# Design review: a nanobody against a DUF448 domain-containing protein

The surface this nanobody covers combines a loop near the target's N terminus with a helical stretch toward its C terminus. It is rich in lysine and arginine, with an aromatic side chain among the charges. The target is a DUF448 domain-containing protein from a Clostridiales bacterium. All structures and binding outcomes here are computational estimates, and none has been measured.

Target sequence: MRKIKNTRKCKGCFQSILKTKENIQENKYIQLVIDKNIKDDNRIVISEKLDIQGMGRTIYLCRKEECIKNAIKKRTIERYYNISLTEEEKEKLKTYAKK

Starting nanobody: DVQLVESGGGLVQPGGSLRLSCAYSGSISDDSLRDWYRQAPGKERELVAGIIIEADIEADSTNYADSVKGRFTISRDSAKNTVYLQMNSLKPEDTAVYYCNAWASVGGTMKDYWGQGTQVTVSS

The two are predicted to dock like this:
């Protein structure tokens, strides 16, 4: 039996993410996916509206600095997609931390 | 309170095999990283193999350092709360103290939990 997607978890802190109008309006999260057909650093597709569809499995991150730093440090994105992130891609992700 | 205990280390000849176990006590979140690290004398601790456990995904995601791919296998038995590292075709450069690690939530905060380490020595 396939699990229901409303149990999505942040890959920086593993807390549940609820896709509500309020949470989207408050810009609390990002959703991302790696487009393996793109060879440059534009391969990271990011949505602040949590509306990526049709690109396979995606991951979510809280926009807290700690969550983004932990996702990079623990390489959760890299492990999830079996890729290596460049320093430029890591810096791009850090720009999504709110503050 | 979470405690991790490694076992299964020892002395083995090149080409040999060992299976390390990491038993977890206490309550660990369903969403976690369960990893094996190693540290050789004078070197920094390095990730060897890991499992991403996700409650909403039926199969675990595993990953390996390039130096051990094809030789080492990480697995788990959730009923025994144990993670294993099967190490085949061992080489002298695999000599190190091996540490299990969990990055997991207790009370809503992700923390690293470390075992005490188990020595693996690959020598004639």
């Amino acid at each position: 039996m396939r699990k229901i997607k409303n149990t999505r978890k942040c890959k920086g802190c593993f807390q549940s993410i609820l896709k509500t109008k309020e949470n989207i309006q408050e810009n609390k999260y990002i959703q991302l996916v790696i487009d393996k057909n793109i060879k440059d650093d534009n391969r990271i597709v990011i949505s602040e509206k949590l509306d990526i569809q049709g690109m396979g499995r995606t991951i979510y991150l809280c926009r807290k600095e700690e969550c983004i730093k932990n996702a990079i440090k623990k390489r959760t994105i890299e492990r999830y997609y079996n890729i290596s992130l460049t320093e430029e891609e890591k810096e791009k992700l850090k720009t999504y931390a709110k503050k | 309170d979470v405690q991790l205990v490694e076992s299964g280390g020892g002395l083995v000849q090149p080409g040999g095999s060992l299976r390390l176990s990491c038993a977890y006590s206490g309550s660990i979140s369903d969403d976690s990283l369960r990893d094996w690290y190693r540290q050789a004398p004078g070197k920094e601790r390095e990730l060897v193999a890991g499992i991403i456990i996700e409650a909403d995904i039926e199969a675990d995601s595993t990953n390996y350092a390039d130096s051990v791919k094809g030789r080492f296998t990480i697995s788990r038995d959730s009923a025994k709360n144990t993670v294993y590292l099967q190490m085949n075709s061992l080489k002298p450069e695999d000599t190190a103290v091996y540490y299990c690690n969990a990055w997991a939530s207790v009370g809503g905060t992700m923390k690293d939990y470390w075992g005490q380490g188990t020595q693996v020595t690959v020598s004639s």

Numbering is sequential along each chain, not by an antibody scheme. At the start, the binder's Asp31, Asp35, Glu54 and Asp112 form salt bridges with the target's Lys9, Arg79, Lys11 and Lys74, respectively. Binder residues Asp31, Leu33 and Met110 gather around target Phe14.

Every edit is to the binder. Each candidate is built on and compared with the incumbent, the best design so far, whose edits carry forward.

## 1. Positions 33, 50 and 57

This candidate changes leucine 33 to glycine in CDR1, and glycine 50 to serine and isoleucine 57 to tryptophan in CDR2. Predicted binding is greatly reduced, and the starting design stays.

Leu33 rests against the target's Phe14, Lys74 and Thr76, while Gly50 and Ile57 only graze the target. Glycine removes that hydrophobic contact and may loosen the loop, a plausible cause. The candidate has no reliable modelled placement, however, so its contacts cannot be read.

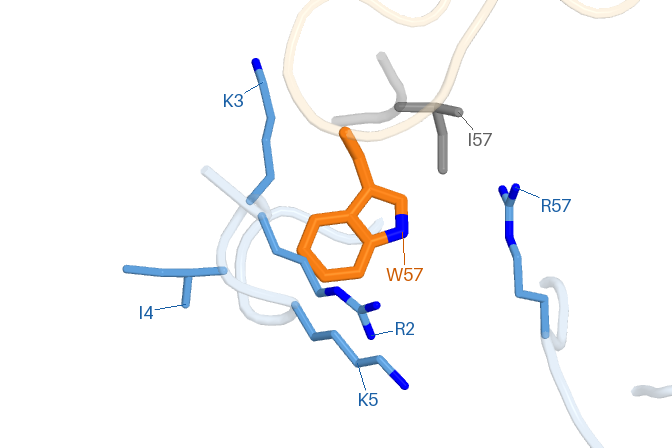
Isoleucine 57 to tryptophan, laid onto the incumbent's pose near target Arg2, Lys3, Lys5 and Arg57, with the old side chain gray, the new one orange and target residues blue. Each close-up shows one of several predicted models, with close polar atoms joined by dashes; the description keeps to bonds found in a majority of the models.

## 2. Positions 32, 57 and 106

With serine 32 to tyrosine in CDR1, isoleucine 57 to leucine in CDR2 and valine 106 to arginine in CDR3, predicted binding is essentially unchanged. The edits are not kept.

Tyr32 lies against target Phe14, which serine only brushes, and the binder's Leu47 gains contact with target Arg79. Leu57 and Arg106 hold no lasting contact. Meanwhile, binder Asp31 loses Lys9 and Phe14, and Trp103 loses Asn70. The gains and losses may simply cancel.

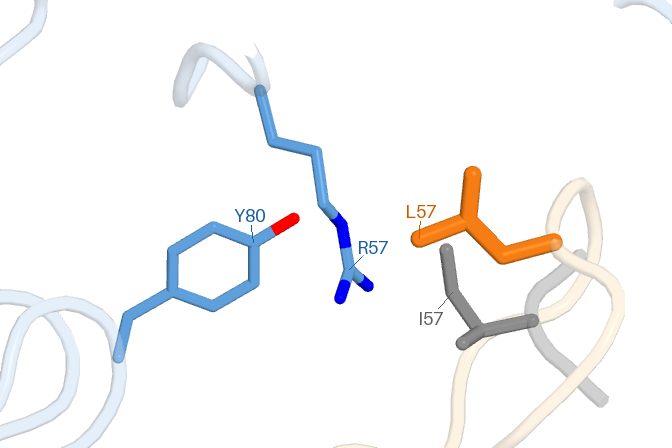
Isoleucine 57 to leucine, with target Arg57 and Tyr80.

## 3. Positions 33, 57 and 58

The edits are leucine 33 to isoleucine in CDR1, with isoleucine 57 to glutamate and glutamate 58 to proline in CDR2. Predicted binding is improved, and this candidate becomes the incumbent.

Ile33 keeps the target's Phe14 and Lys74 but gives up Thr76. Binder Glu57 turns a glancing contact with target Arg57 into a salt bridge, while Pro58 drops a marginal contact with Arg2. Elsewhere, binder Glu54 reaches Phe14, Asn101 hydrogen-bonds to Lys74, and Asp112 adds a bridge to Lys73. An acid suits this basic surface, and proline may stiffen the loop, but neither effect is isolated.

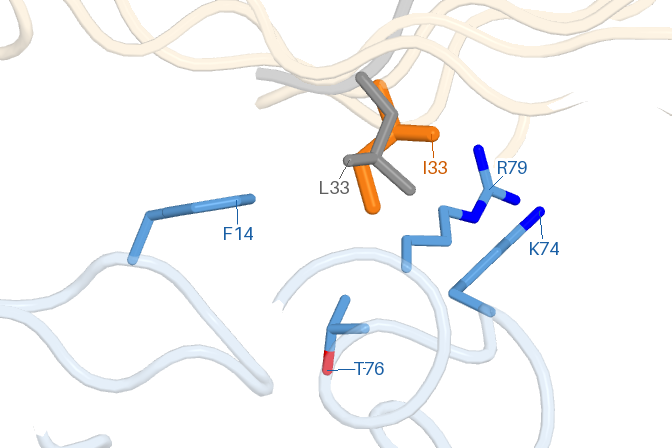
Leucine 33 to isoleucine, with target Phe14, Lys74, Thr76 and Arg79.

## 4. Positions 53 and 106

Changing isoleucine 53 to valine in CDR2 and valine 106 to serine in CDR3 leaves predicted binding about the same, so the incumbent stands.

Neither position is in sustained contact with the target before or after, which probably explains why smaller side chains are tolerated.

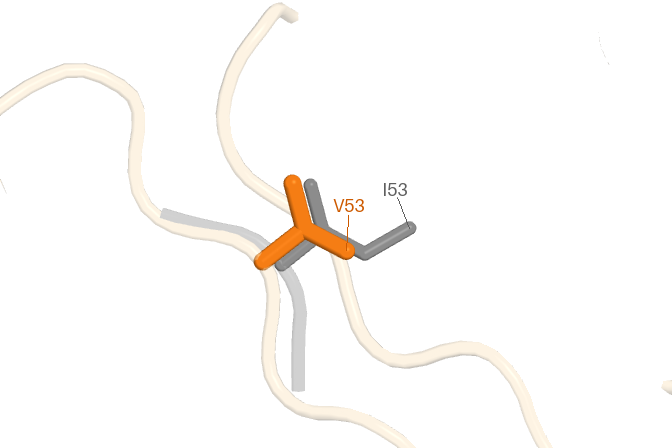
Isoleucine 53 to valine, with no target residue near enough to draw.

## 5. Positions 31 and 110

This candidate takes aspartate 31 to glutamine in CDR1 and methionine 110 to tryptophan in CDR3. Predicted binding is sharply reduced, and both edits are dropped.

Neutral Gln31 still touches target Phe14 but loses the salt bridge to Lys9. Trp110 keeps methionine's contacts with target Cys13 and Phe14 and adds a hydrogen bond to the Cys13 backbone, while binder Asn101 loses its bond to Lys74. The missing charge or the bulkier ring could be responsible, and the new hydrogen bond does not compensate.

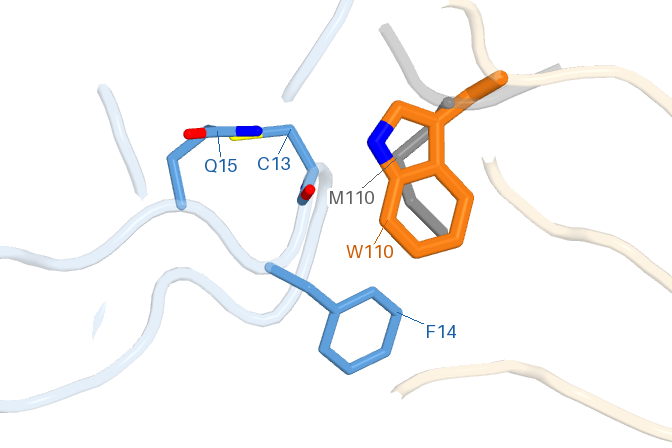
Methionine 110 to tryptophan, with target Cys13, Phe14 and Gln15.

## 6. Positions 31, 35 and 110

Aspartate 31 to tryptophan and aspartate 35 to tyrosine, both in CDR1, accompany methionine 110 to leucine in CDR3. Predicted binding is greatly reduced, and the incumbent remains.

No dependable complex emerges. Aromatic rings replace the acids that pair with target Lys9 and Arg79, so lost charge pairing and added bulk are both likely contributors. Leucine's effect beside target Cys13 and Phe14 cannot be separated out.

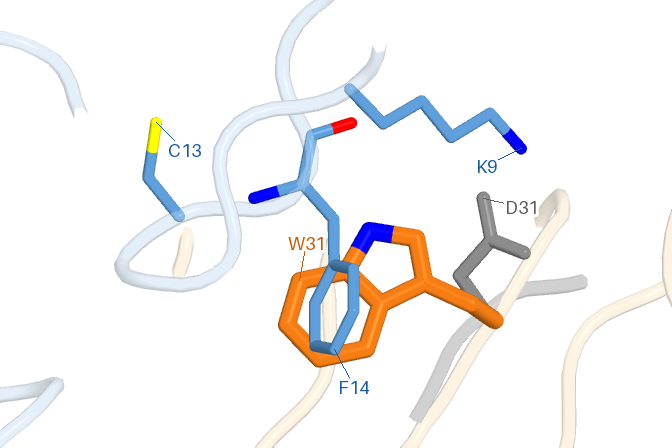
Aspartate 31 to tryptophan, laid onto the incumbent's pose with target Lys9, Cys13 and Phe14.

## 7. Positions 50, 52 and 108

Here glycine 50 goes to phenylalanine and isoleucine 52 to leucine in CDR2, and glycine 108 to aspartate in CDR3. The candidate is set aside, with predicted binding much reduced.

In the incumbent, Gly50 and Ile52 sit by target Arg79, and the Gly108 backbone hydrogen-bonds to target Gln15. The candidate's placement is uncertain. A ring at 50 may crowd Arg79, and a side chain at 108 may disturb a backbone shape that glycine permits.

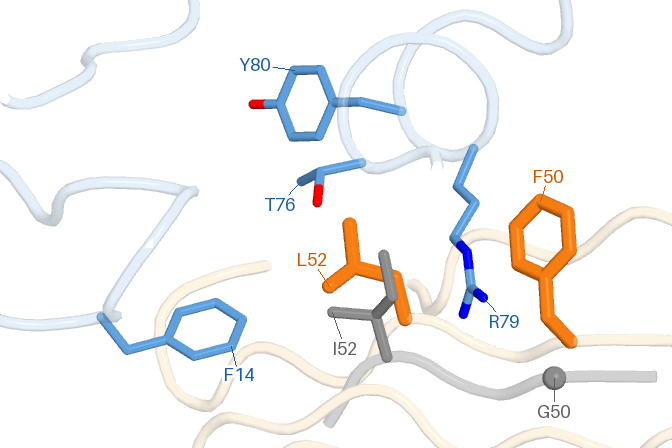
Isoleucine 52 to leucine and glycine 50 to phenylalanine, with target Phe14, Thr76, Arg79 and Tyr80.

## 8. Positions 57 and 103

After glutamate 57 to tyrosine in CDR2 and tryptophan 103 to phenylalanine in CDR3, predicted binding is effectively unchanged. Neither edit carries forward.

Binder Tyr57 lies against target Arg57 in place of the salt bridge, and Phe103 preserves tryptophan's contacts with target Asn70 and Lys74. Binder Asp35 gains a bridge to Lys74. Aromatic rings can sit well against basic side chains, so the Glu57 charge appears replaceable in this setting.

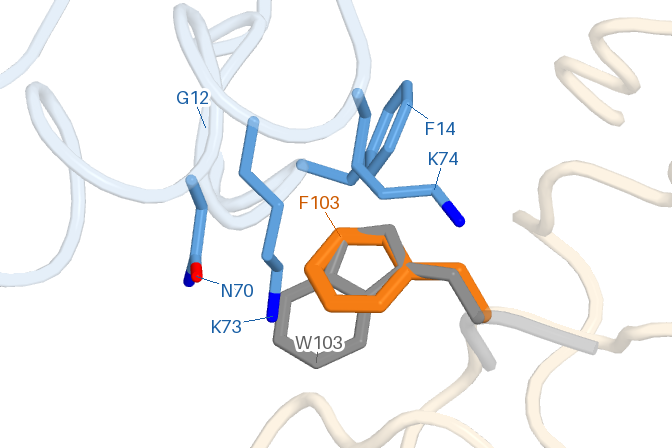
Tryptophan 103 to phenylalanine, with target Gly12, Phe14, Asn70, Lys73 and Lys74.

## 9. Positions 35 and 108

The candidate combines aspartate 35 to glutamate in CDR1 with glycine 108 to alanine in CDR3. Predicted binding is strongly reduced, leaving the incumbent in place.

Each edit adds just one carbon, yet the binder finds no convincing position. Glutamate keeps the charge but may be too long for the bridge to target Arg79. Alternatively, alanine may distort the backbone that bonds to target Gln15.

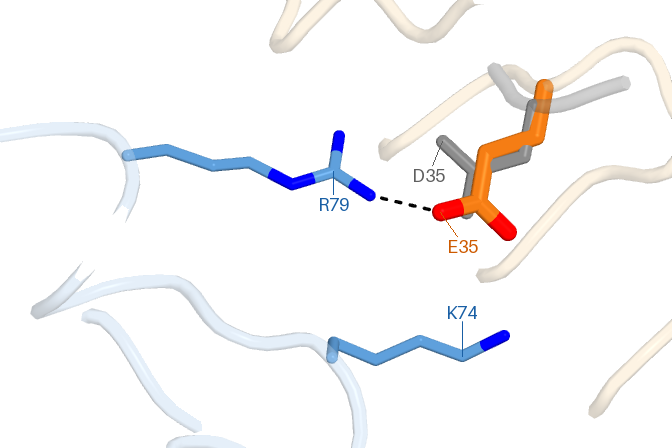
Aspartate 35 to glutamate, with target Lys74 and Arg79.

## 10. Positions 31, 101 and 112

Aspartate 31 to tyrosine in CDR1 joins asparagine 101 to isoleucine and aspartate 112 to tyrosine in CDR3. Predicted binding is reduced by a wide margin, and the edits are discarded.

Together they remove the groups that bridge to target Lys9, Lys73 and Lys74 and hydrogen-bond to Lys74. Leaving these lysines without polar partners is a likely cost, although the modelled complex is too uncertain to show it.

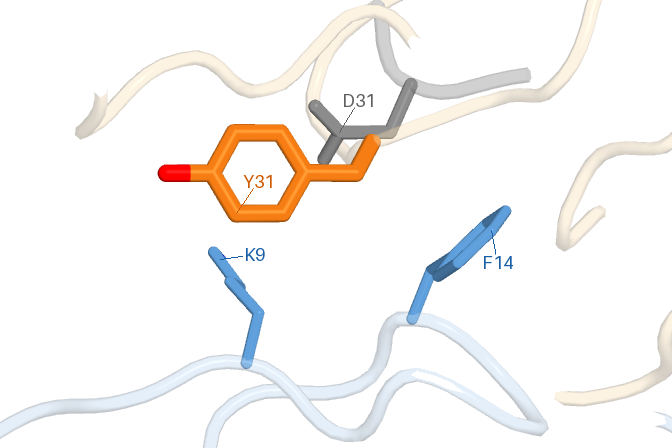
Aspartate 31 to tyrosine, with target Lys9 and Phe14.

## 11. Positions 35 and 51

With aspartate 35 to arginine in CDR1 and isoleucine 51 to asparagine in CDR2, predicted binding is greatly reduced. The incumbent holds.

Arg35 replaces the acidic partner of target Arg79 with a like charge, which should repel it. Ile51 scarcely reaches Arg79, but a polar replacement could weaken the nanobody's own packing. No trustworthy pose is available to distinguish these explanations.

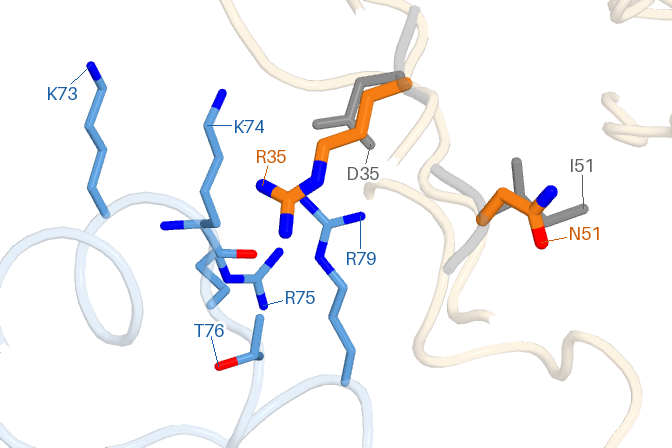
Aspartate 35 to arginine and isoleucine 51 to asparagine, laid onto the incumbent's pose with target Lys74, Arg75, Thr76 and Arg79.

## 12. Positions 50, 57 and 103

This candidate changes glycine 50 to tyrosine and glutamate 57 to tryptophan in CDR2, and tryptophan 103 to aspartate in CDR3. Predicted binding is heavily reduced, and nothing is retained.

The binder shifts. Tyr50 presses on target Arg79 and hydrogen-bonds to its backbone, and Trp57 trades the salt bridge for packing against target Arg57. Asp103 keeps Lys74, loses Asn70 and pairs with Arg79. Other contacts form, but binder Asp31 loses Lys9, Ile33 loses Phe14 and Ile52 loses Arg79. The new polar bonds apparently cannot repay the disturbed fit and the missing ring at 103.

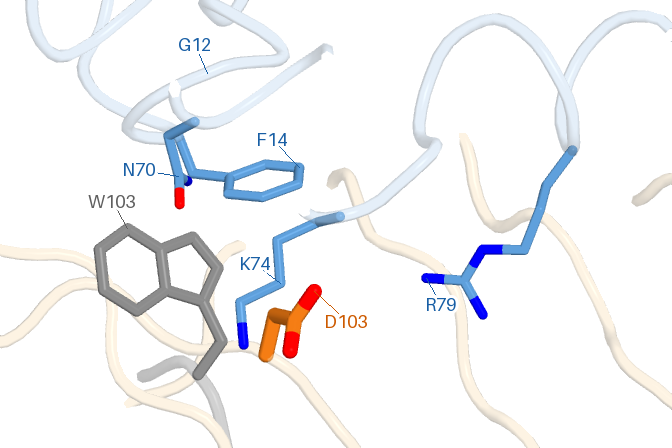
Tryptophan 103 to aspartate, with target Phe14, Asn70, Lys74 and Arg79.

## 13. Positions 32, 52 and 106

The edits are serine 32 to tyrosine in CDR1, isoleucine 52 to methionine in CDR2 and valine 106 to arginine in CDR3. Predicted binding is greatly improved, making this the new incumbent.

Where Ile52 rests only on target Arg79, the longer, flexible Met52 reaches Lys11, Phe14, Thr76, Arg79 and Tyr80, spanning the loop and the helix. Tyr32 meets Phe14, and Arg106 stays clear of the target. As the pose shifts, binder Ile33 gains Arg79, Ala55 gains Lys9, and Glu54 exchanges Phe14 for Tyr80, while Asp31 loses Lys9 and Phe14.

Tyr32 and Arg106 bring no net gain in candidate 2, which points to methionine, though the two backgrounds differ.

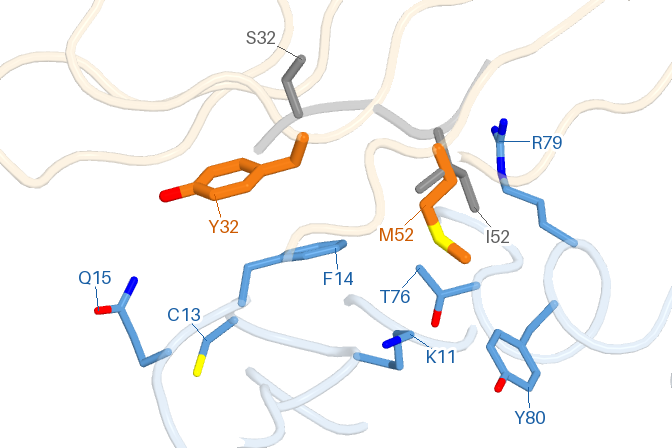
Isoleucine 52 to methionine and serine 32 to tyrosine, with target Lys11, Phe14, Thr76, Arg79 and Tyr80.

## 14. Positions 51, 52 and 53

Within CDR2, isoleucine 51 goes to aspartate, methionine 52 to isoleucine and isoleucine 53 to methionine. Predicted binding is sharply reduced, so the incumbent stays.

Ile52 retains target Phe14, Thr76 and Arg79 but misses Lys11 and Tyr80. Position 51 still only skims Arg79, and 53 remains out of contact. Binder Asp31 recovers its partners, while Tyr32 loses Phe14, Ile33 loses Arg79 and Glu54 loses Tyr80. This fits a benefit from methionine's reach, although a charge at 51 could also destabilize the binder.

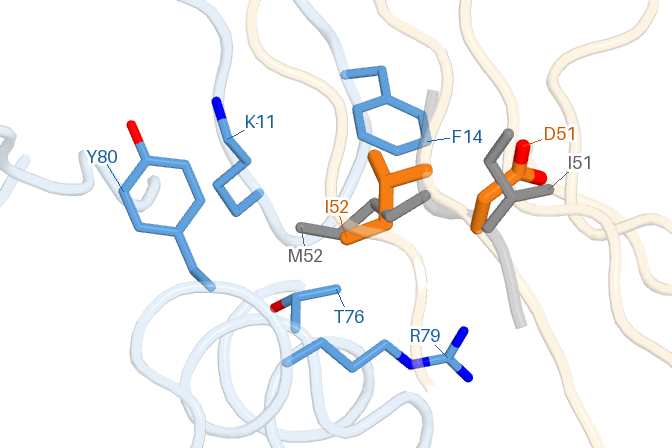
Methionine 52 to isoleucine and isoleucine 51 to aspartate, with target Lys11, Phe14, Thr76, Arg79 and Tyr80.

## 15. Positions 33, 52 and 55

Isoleucine 33 to valine in CDR1 comes with methionine 52 to aspartate and alanine 55 to aspartate in CDR2. Predicted binding is much reduced, and the candidate is dropped.

Asp52 forms a salt bridge with target Arg79, and Asp55 bridges to target Lys5 and Lys9. However, Asp52 abandons methionine's other partners, the shorter Val33 loses Lys74 and only grazes Phe14 and Arg79, and Tyr32 leaves Phe14. Even on this basic target, extra salt bridges seem a poor exchange for central hydrophobic packing.

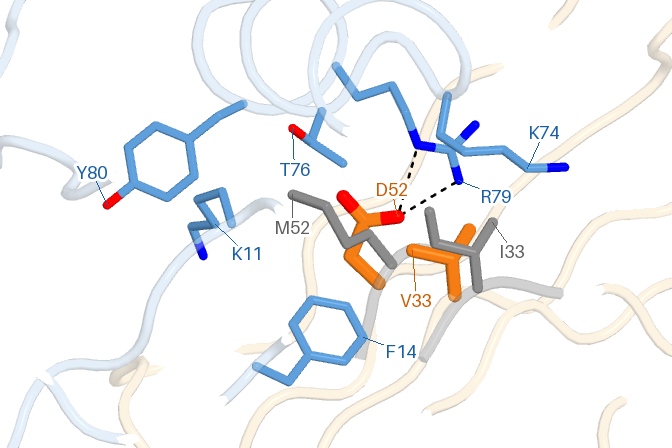
Methionine 52 to aspartate and isoleucine 33 to valine, with target Phe14, Lys74, Thr76, Arg79 and Tyr80.

## 16. Positions 34 and 105

Changing arginine 34 to methionine in CDR1 and serine 105 to proline in CDR3 gives improved predicted binding. This candidate takes over as the incumbent.

Pro105 sets its ring against target Phe14, where serine has no stable contact, and may also steady CDR3. Position 34 stays off the target, so any effect there is probably indirect. Binder Asp31 regains Lys9 and Phe14, and Glu54 moves from Tyr80 onto Lys11, while Tyr32 loses Phe14 and Ile33 loses Lys74. The two edits' contributions remain unseparated.

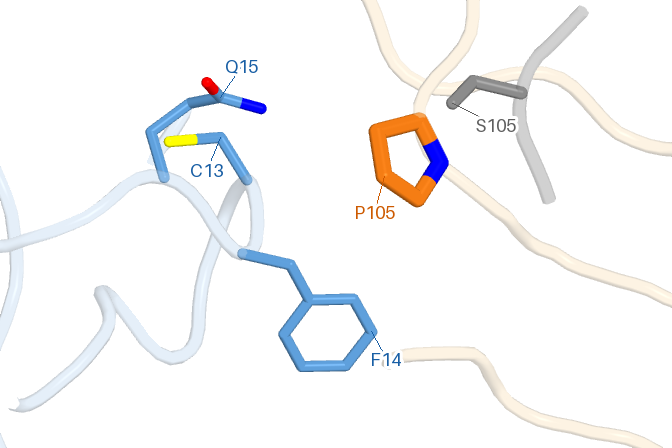
Serine 105 to proline, with target Cys13, Phe14 and Gln15.

## 17. Positions 33 and 52

With isoleucine 33 to glutamine in CDR1 and methionine 52 to tryptophan in CDR2, predicted binding is greatly reduced. The incumbent is kept.

Both original side chains lie against target Phe14 and Arg79, and the candidate yields no credible placement. Glutamine brings a polar group into this packing, and rigid tryptophan may not fit the space that methionine threads through.

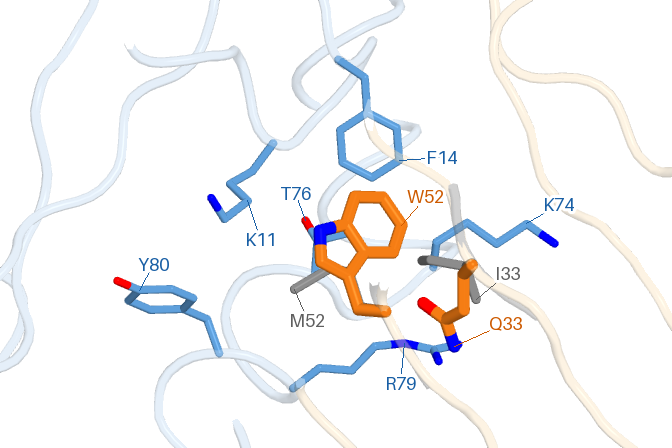
Methionine 52 to tryptophan and isoleucine 33 to glutamine, laid onto the incumbent's pose with target Lys11, Phe14, Thr76, Arg79 and Tyr80.

## What this target wants

The best design overall is candidate 16, which accumulates the edits of candidates 3, 13 and 16. Its predicted binding is greatly improved over the start, and its interface is modelled with confidence.

Final nanobody: DVQLVESGGGLVQPGGSLRLSCAYSGSISDDYIMDWYRQAPGKERELVAGIMIEADEPADSTNYADSVKGRFTISRDSAKNTVYLQMNSLKPEDTAVYYCNAWAPRGGTMKDYWGQGTQVTVSS

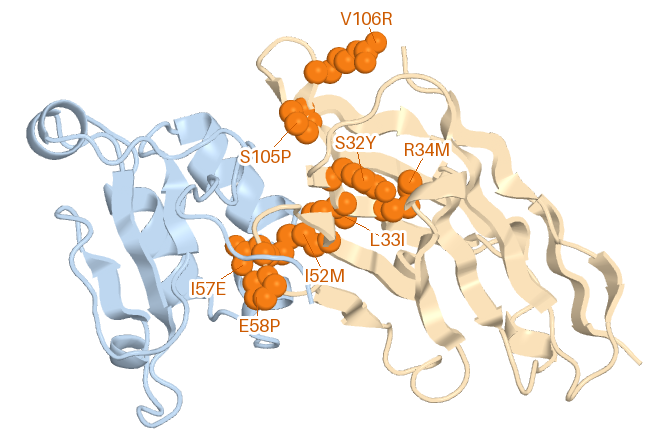
The whole final complex, with the target pale blue, the binder pale orange and side chains that differ from the start as orange spheres.

The predictions favor a hydrophobic center around target Phe14, built from the binder's Ile33, Met52, Trp103, Pro105 and Met110. Position 52 appears to need a long, flexible nonpolar side chain that reaches from Lys11 to Tyr80. Position 33 suits isoleucine or leucine, and 103 suits an aromatic ring against Asn70 and Lys74.

Around that center, they favor acids facing the target's basic residues: Asp31 with Lys9, Asp35 with Arg79, Glu54 with Lys11, Asp112 with Lys74, and Glu57 with Arg8, Lys11 and Arg57. The bridges from 31 and 57 can each be lost without a net predicted cost in some designs. The binder's Asp56 backbone and Pro58 also meet target Arg57, and framework residues Ser61 and Asn63 meet Arg79. Position 106, which stays off the target, appears permissive.

The predictions argue against shrinking 33 or making it polar, putting an acid or a bulky ring at 52, and making 51 polar. Every candidate that replaces Asp31, Asp35, Gly50, Gly108 or Met110 also has greatly reduced predicted binding. Because these edits come in groups, each is a caution rather than an isolated effect. Above all, avoid trading the packing around target Phe14 for more salt bridges.